# Side-chain requirements of an antibody interface with a bacterial glutaredoxin

A surface that mixes exposed hydrophobic groups with charges of both signs poses a chemical problem: a binder must cover the nonpolar atoms without leaving the charges stripped of water and unpaired. The site considered here, on a bacterial glutaredoxin, is such a surface, built from both helices and loops. The binder is an antibody Fv. All structures and binding effects described are predicted by computation, and none is measured in a laboratory.

Target sequence: MSDTLELYYMPTCPFCRRVLNYMEVHNIDIPRHDITSEPTARTTLEEQGGKMQVPCLFINGKPLFESDDIITFLETAFHVNDEGDQSIQDVVQTEAGD

Starting design: VH: QVQLQESGPGLVKPSETLSLTCTVSGFSVSSNPQHWVRQAPGKGLEWLGVIYGDIYTDYNTPFTSRLTISVDTSKNQFSLKLSSVTAADTAVYYCAREDDLSLAHWGQGTLVTVSS VL: EIVLTQSPDFQSVTPKEKVTITCRASQSVSFLLHWYQQKPDQSPKLLIKHASTLESGIPSRFSGSGSGTDFTLTINSLEAEDAATYYCQQSMDFPSTFGQGTKLEIK

Computed backbone of the complex, before any changes:
């Protein structure tokens, strides 16, 4: 059974950038919604997510918050750590304060 | 039920380091971004910086060389250190917890006076 | 950095009057503009988040409107207890910034 995945984010949020960068390097292509430019995305996050917090990954309509938890889910769901994946070391980044 | 309480010395000498601690109760200090905001006597609110867990910190531009914000999750606390203080750093210092992308919970504030 | 400019800086008003305070951002902050009330010798208190969402426990005479760069806080029928300084704040981008404040005095 495949999951239905949708990411809610804000482009200026560092935690969102961590998830987006992880997705880009591992070629993970899931629908994403910018809450600052899409009025329906803002409403959906608040009503179905239960709080205005980003990033939020909806998994079959159920919200998962926290960038580290989201990355852990994506790692498992897309088999990023399966044998032979050398790119994992290059894509996992922790953004330090500026 | 969320509470924040600032603590630290109320008097600091010029050129020394101002050091404050905010104790958070009701929630984990690491679950939400935590902020420092100050207010000089008779002046407006000035955002100093933010910490989120031990993952991210950011500081207001004038403070980048003097300010360090850190977290101690075992004590449910976060802290501010501001080095090389002058009289211009005299202010009430607030810690605040972000919720829903806004500053929903504030400490009572603590006055720090920089004087010789 | 995003500069927030409030207007007016100060206003003396009569109870029961409608009061309007504006906040203008130097660039778009979408809906991420919040209003705080600060009474003398007290911490700031969140009144309105996300431009127009009233925080729990705040009287309905307070309302907010706007998006992007132009925002308004409205107090429809002023009460004496509304004597305070009001700040807008944006959380769209770091560094987060506050407006300079609007002081309301009530007769």
């Amino acid at each position: 059974m495949s999951d239905t995945l949708e990411l809610y984010y804000m482009p200026t949020c560092p935690f969102c950038r961590r998830v987006l960068n992880y997705m880009e390097v591992h070629n993970i292509d899931i629908p994403r919604h910018d809450i600052t430019s899409e009025p329906t995305a803002r409403t959906t996050l608040e009503e179905q997510g239960g709080k205005m917090q980003v990033p939020c990954l909806f998994i079959n309509g159920k919200p998962l918050f926290e960038s580290d938890d989201i990355i852990t889910f994506l790692e498992t769901a897309f088999h990023v750590n399966d044998e032979g994946d050398q790119s994992i070391q290059d894509v996992v980044q922790t953004e330090a304060g500026d | 039920q969320v509470q924040l309480q600032e603590s630290g010395p109320g008097l600091v000498k010029p050129s020394e380091t101002l050091s404050l601690t905010c104790t958070v109760s009701g929630f984990s200090v690491s679950s939400n971004p935590q902020h420092w905001v100050r207010q000089a006597p008779g002046k407006g609110l000035e955002w100093l910086g933010v910490i989120y867990g031990d993952i991210y910190t950011d500081y207001n531009t004038p403070f980048t060389s003097r300010l360090t914000i850190s977290v101690d999750t075992s004590k449910n606390q976060f802290s501010l250190k501001l080095s090389s203080v002058t009289a211009a750093d005299t202010a009430v210092y607030y810690c605040a917890r972000e919720d829903d992308l806004s500053l929903a919970h504030w400490g009572q504030g603590t006055l720090v006076t920089v004087s010789s | 950095e995003i500069v927030l400019t409030q207007s007016p800086d100060f206003q003396s008003v009569t109870p029961k009057e409608k009061v309007t305070i504006t906040c203008r951002a130097s660039q778009s902050v979408s809906f991420l503009l919040h209003w705080y009330q600060q009474k003398p010798d007290q911490s700031p208190k969140l009144l309105i988040k996300h431009a127009s969402t009233l925080e729990s426990g705040i009287p309905s005479r307070f309302s907010g409107s706007g998006s992007g760069t132009d925002f308004t806080l409205t107090i429809n029928s002023l009460e004496a207890e509304d004597a305070a300084t009001y700040y807008c704040q944006q959380s769209m981008d770091f560094p987060s910034t506050f407006g300079q404040g609007t002081k309301l005095e009530i007769k």

Residues are numbered sequentially along each chain, not by an antibody scheme. Each variant is made from, and compared with, the best design so far, called the baseline.

## 1. Heavy-chain P33W

Heavy-chain P33W, in CDR-H1, gives a large predicted loss and is set aside. The proline has no persistent contact with the target, and the tryptophan variant cannot be placed on the target reliably. The bulky ring may be hard to accommodate in this particular baseline, but there are no dependable new contacts to show why.

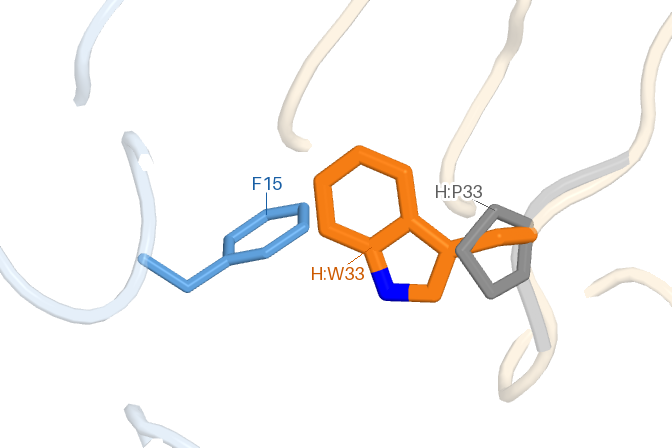
Heavy-chain P33W laid onto the earlier design's pose, with the old side chain in gray, the new one in orange and target F15 in blue. Dashes in these pictures mark polar contacts in a single prediction; the text goes by what most predictions agree on, which may be fewer bonds.

## 2. Heavy-chain I55E

With heavy-chain I55E, in CDR-H2, predicted affinity increases. The isoleucine only grazes target R18 and D68, and the glutamate finds no lasting partner. The binder shifts, however, and heavy-chain D54 comes to rest against target F15. A polar side chain plausibly suits this charged edge better than a hydrocarbon, although the benefit may lie in the altered pose. The edit joins the baseline.

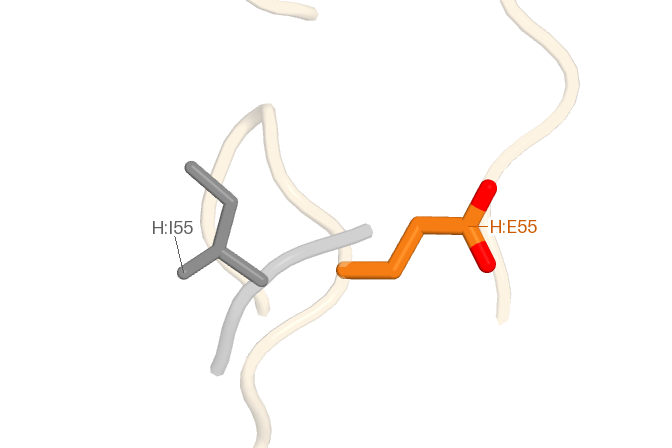
Heavy-chain I55E, with the old binder laid onto the new pose and no target residue near enough to draw.

## 3. Light-chain M92L

Light-chain M92L, in CDR-L3, leaves predicted affinity about level. Leucine, like methionine, lies against target T36 and hydrogen-bonds to target T12 through its own backbone. The two nonpolar side chains appear to do the same job, and the baseline keeps methionine.

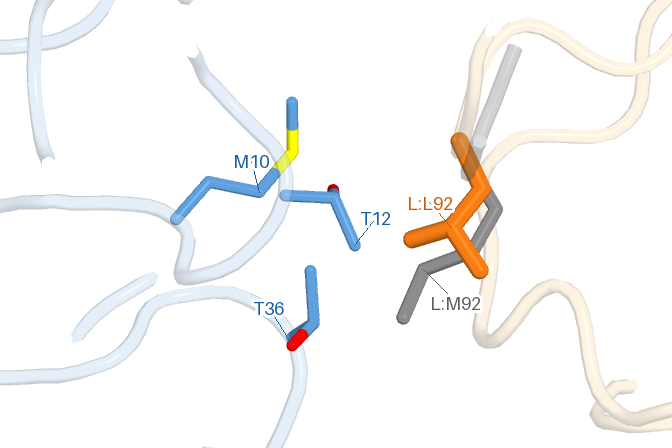
Light-chain M92L with target M10, T12 and T36.

## 4. Light-chain M92D

The predicted effect of light-chain M92D is strongly negative. The backbone hydrogen bond to target T12 survives, but the packing against target T36 disappears. Aspartate is short and costly to remove from water, so it probably cannot replace a nonpolar surface beside the threonine. The edit is dropped.

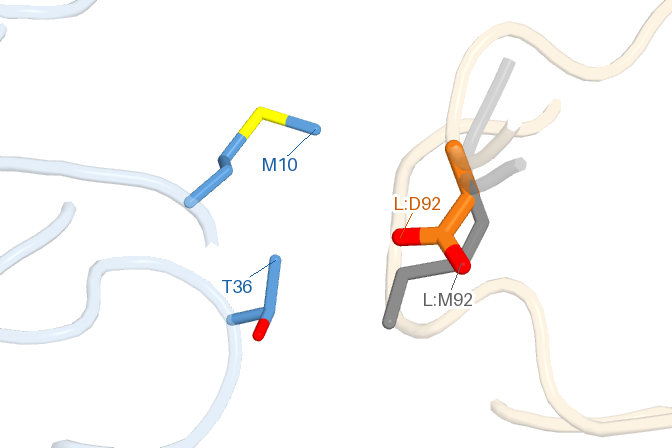
Light-chain M92D beside target M10 and T36.

## 5. Light-chain S91D

Light-chain S91D, also in CDR-L3, is inferior by the score, and serine stays. Both residues merely brush target M10, so the contacts do not explain the difference. One possibility is the cost of placing a carboxylate near a hydrophobic methionine.

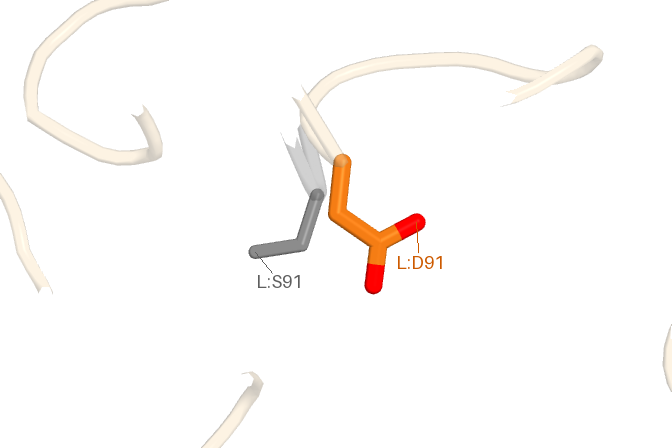
Light-chain S91D, with no target residue close enough to be shown.

## 6. Heavy-chain L101V

Predicted affinity decreases sharply with heavy-chain L101V, in CDR-H3. Leucine rests on target M52, whereas the valine variant has no trustworthy binding pose. Valine is shorter and branches next to the backbone, so it may fall short of the methionine or change the shape of the antibody loop. Leucine is retained.

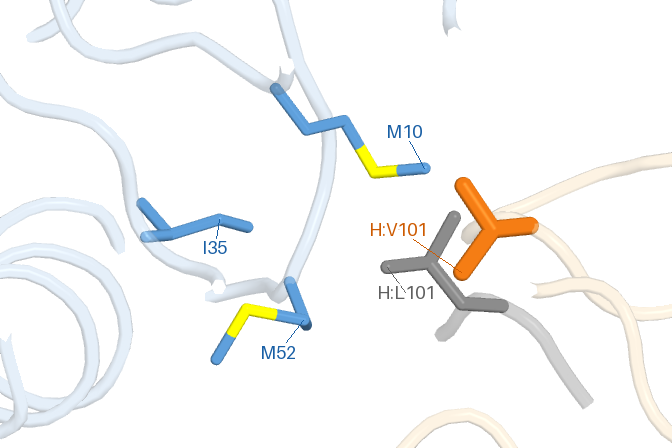
Heavy-chain L101V with target M10, I35 and M52.

## 7. Heavy-chain D54K

Heavy-chain D54K, a charge reversal in CDR-H2, is predicted to be harmless but brings no clear gain, and it is not adopted. The aspartate touches target F15 and forms a salt bridge with target R18. The lysine makes no sustained contact, and the pose shifts. An exposed salt bridge may be worth little in competition with water, or the shift may compensate for its removal.

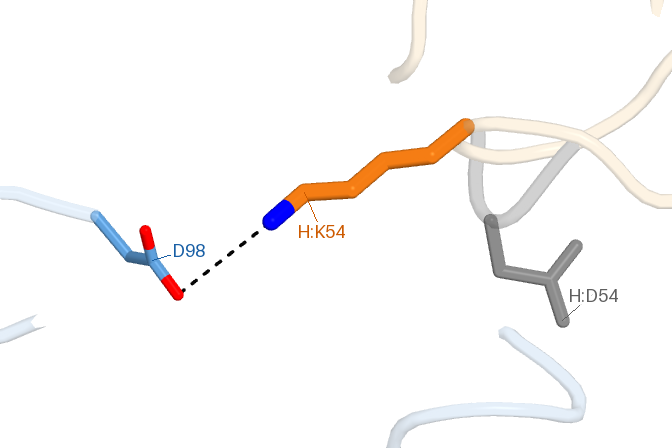
Heavy-chain D54K and target D98, with the old binder laid onto the new pose.

## 8. Heavy-chain D100Q

Heavy-chain D100Q, in CDR-H3, yields a predicted gain and is carried forward. Glutamine preserves the aspartate's packing against target M52 and its hydrogen bond to that residue's backbone, and it also reaches target K51. A longer, neutral amide plausibly suits this loop because it can hydrogen-bond without burying a charge beside methionine.

Other contacts rearrange and may contribute. Heavy-chain Y52 gains contact with target P14, heavy-chain Y56 leaves target F15, and heavy-chain L101 exchanges target M52 for target M10.

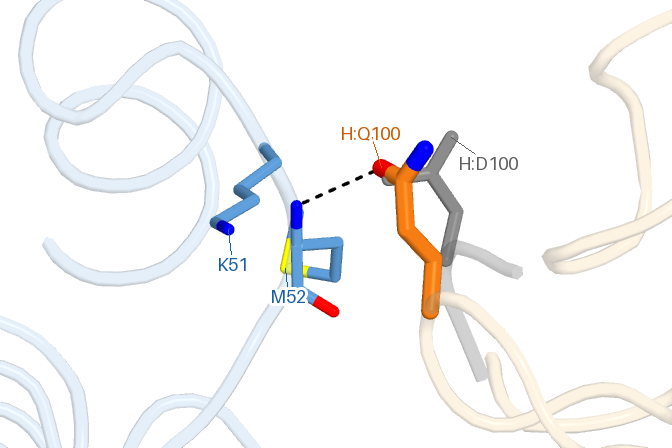
Heavy-chain D100Q with target K51 and M52.

## 9. Light-chain M92L

On the updated baseline, the predicted effect of light-chain M92L is neutral. The backbone hydrogen bond to target T12 and the contact with target T36 both persist, suggesting that the change in CDR-H3 leaves the needs of this position unaltered. Methionine remains.

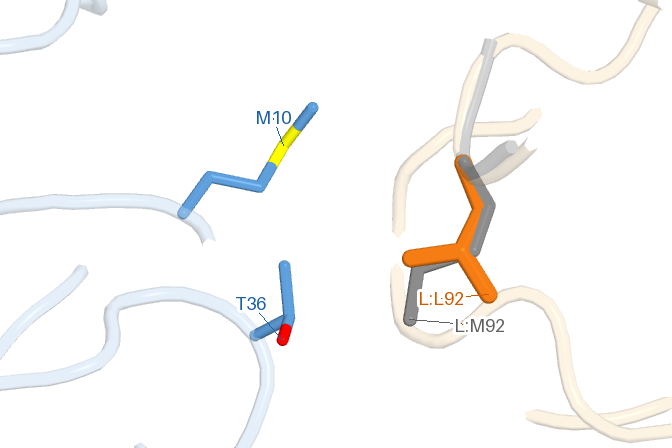
Light-chain M92L near target M10 and T36.

## 10. Heavy-chain Y52N

Heavy-chain Y52N, in CDR-H2, is predicted to be harmful. Tyrosine spans the helical target residues P14 and F15, while asparagine reaches only F15. Heavy-chain P33 and V50 now meet that phenylalanine too, but heavy-chain D54 approaches the like charge of target D68, and light-chain H50 loses its backbone hydrogen bond to target R42. The aromatic ring probably covers this nonpolar patch in a way that a small amide cannot. The baseline keeps tyrosine.

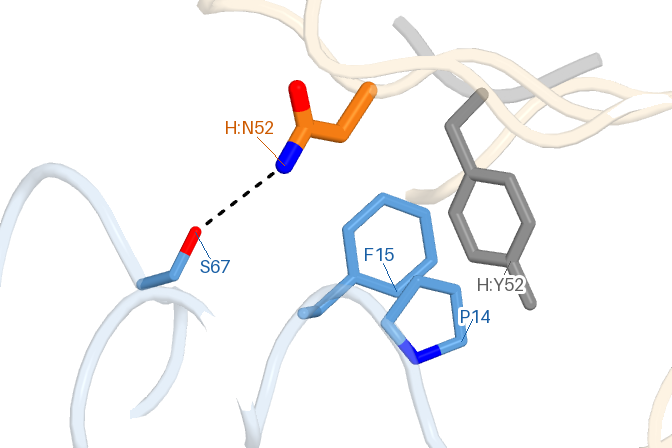
Heavy-chain Y52N with target P14, F15 and S67.

## 11. Heavy-chain P33W

Heavy-chain P33W, now made alongside heavy-chain I55E+D100Q, is superior by the score and enters the baseline. Where proline has no stable contact, tryptophan lies against target F15. Heavy-chain Y56 also returns to F15, and heavy-chain Y52 gives up target P14 while gaining a hydrogen bond to target E66. These additions apparently outweigh the approach of heavy-chain E55 to the similarly charged target D68.

The same edit gives a large predicted loss in variant 1. The intervening edits presumably position the binder so that the indole can be used, although neither can be singled out as the cause.

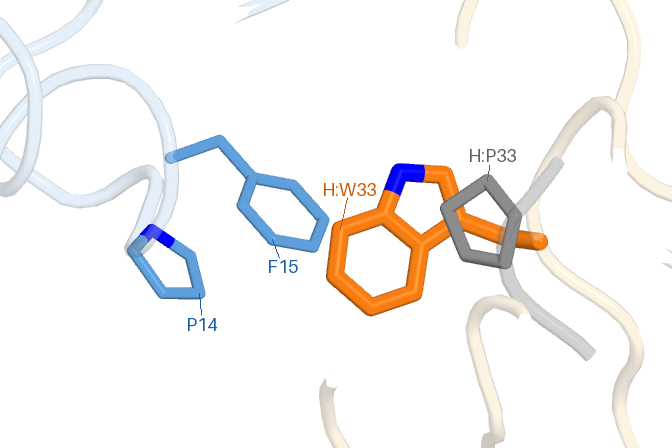
Heavy-chain P33W with target P14 and F15.

## 12. Light-chain M92L

With that tryptophan in place, light-chain M92L gives neither a clear predicted gain nor a loss. Leucine again reproduces the contact with target T36 and the backbone hydrogen bond to target T12. The baseline is unchanged.

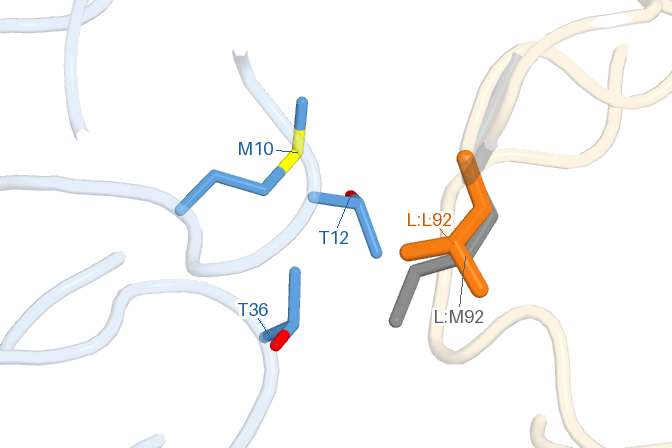
Light-chain M92L alongside target M10, T12 and T36.

## 13. Heavy-chain W33I

Predicted affinity decreases with heavy-chain W33I, so tryptophan stays. Isoleucine does not maintain the contact with target F15. Heavy-chain Y56 also leaves F15 as heavy-chain D54 moves onto it, and heavy-chain Y52 trades its hydrogen bond to target E66 for contact with target P14. Separating heavy-chain E55 from target D68 does not make up the difference. In this baseline, the position seems to need the reach of the indole as well as hydrophobicity.

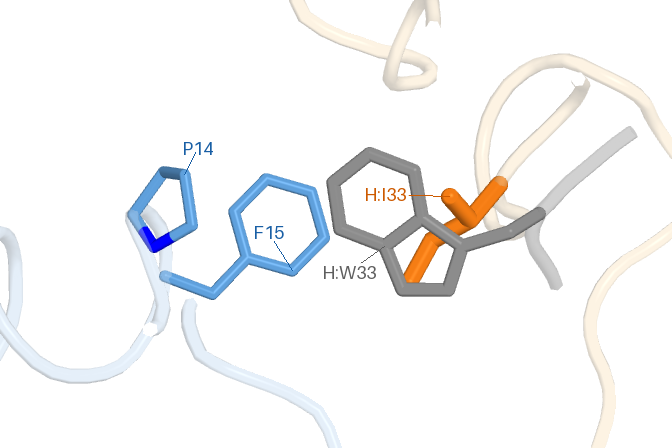
Heavy-chain W33I beside target P14 and F15.

## 14. Light-chain H50E

Light-chain H50E, in CDR-L2, is far inferior by the score and is discarded. Histidine sits against target M52, and its backbone hydrogen-bonds to target R42. The glutamate variant adopts a different pose, with a salt bridge from the new side chain to target R18. A carboxylate is probably unwelcome beside the methionine, and the new ion pair does not appear to compensate for the original arrangement.

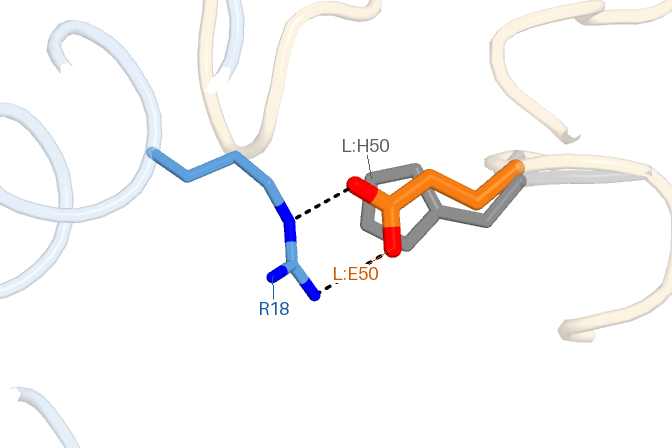
Light-chain H50E and target R18, with the old binder laid onto the new pose.

## 15. Light-chain M92I

Light-chain M92I is about equal to the baseline by the score and is not taken up. Isoleucine retains the backbone hydrogen bond to target T12 and the packing against target T36. Taken with leucine and aspartate, it suggests that nonpolar bulk matters here more than exact shape.

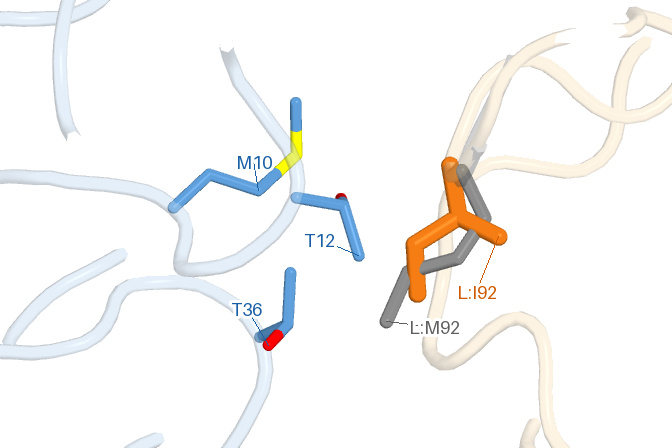
Light-chain M92I with target M10, T12 and T36.

## 16. Light-chain S30H

Light-chain S30H, in CDR-L1, is predicted to be very harmful, and serine is kept. Both residues touch target T36 and hydrogen-bond to its backbone, so the contacts leave the result unexplained. The larger ring may make those interactions only at the cost of crowding.

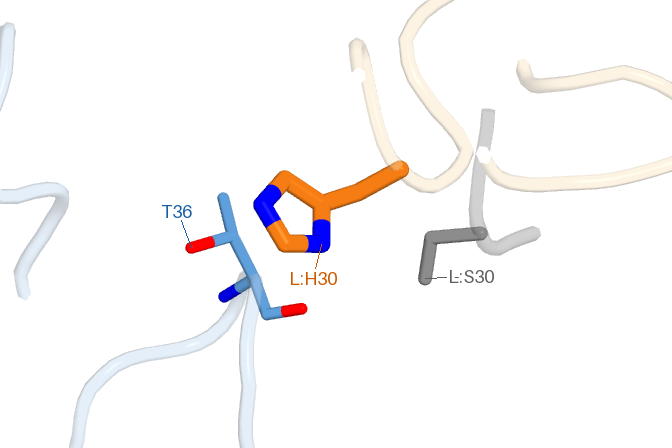
Light-chain S30H beside target T36.

## 17. Heavy-chain Y56V

Heavy-chain Y56V, in CDR-H2, produces a large predicted loss. Tyrosine covers target P14 and F15, but valine contacts only F15. As with heavy-chain Y52, a broad ring seems to fit this patch better than a small side chain, even a hydrophobic one. The edit is rejected.

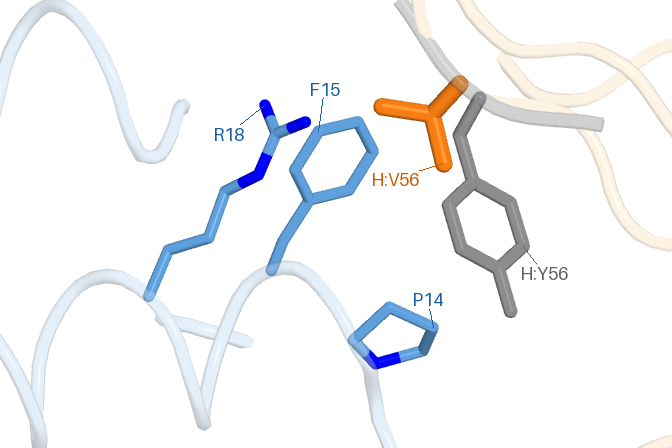
Heavy-chain Y56V with target P14, F15 and R18.

## The best design and what the site favors

The best design carries heavy-chain P33W+I55E+D100Q. It is far superior to the start by the score, and its interface is predicted with confidence.

Final design: VH: QVQLQESGPGLVKPSETLSLTCTVSGFSVSSNWQHWVRQAPGKGLEWLGVIYGDEYTDYNTPFTSRLTISVDTSKNQFSLKLSSVTAADTAVYYCAREDQLSLAHWGQGTLVTVSS VL: EIVLTQSPDFQSVTPKEKVTITCRASQSVSFLLHWYQQKPDQSPKLLIKHASTLESGIPSRFSGSGSGTDFTLTINSLEAEDAATYYCQQSMDFPSTFGQGTKLEIK

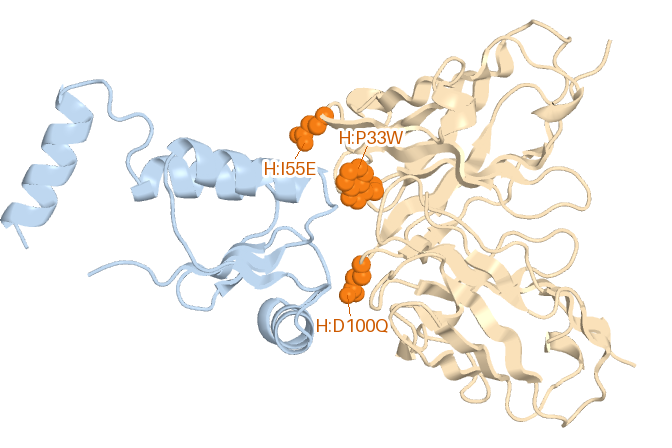
The whole final complex, with the target in pale blue, the binder in pale orange and the side chains of heavy-chain P33W+I55E+D100Q as orange spheres.

The predictions favor aromatic cover for target P14 and F15, supplied by heavy-chain Y52 and Y56 and, once I55E+D100Q is present, by heavy-chain W33. At the charged edge they prefer glutamate to isoleucine at heavy-chain position 55, where it ultimately touches target F15 and pairs with target R18 despite the nearby target D68.

Around target M52, they favor uncharged partners: heavy-chain Q100 for packing and a hydrogen bond to the target backbone, and histidine at light-chain position 50. Leucine is preferred to valine at heavy-chain position 101 where tested, although it is not among the final contacts. Target T36 is best served by the small light-chain S30 and by methionine, leucine or isoleucine at light-chain position 92. Light-chain F31, L32, D93 and F94 add further packing, but their alternatives are untested.

The predictions argue against acidic side chains at light-chain positions 50, 91 and 92, against a bulky replacement for light-chain S30, and against shrinking the aromatic residues gathered around target F15.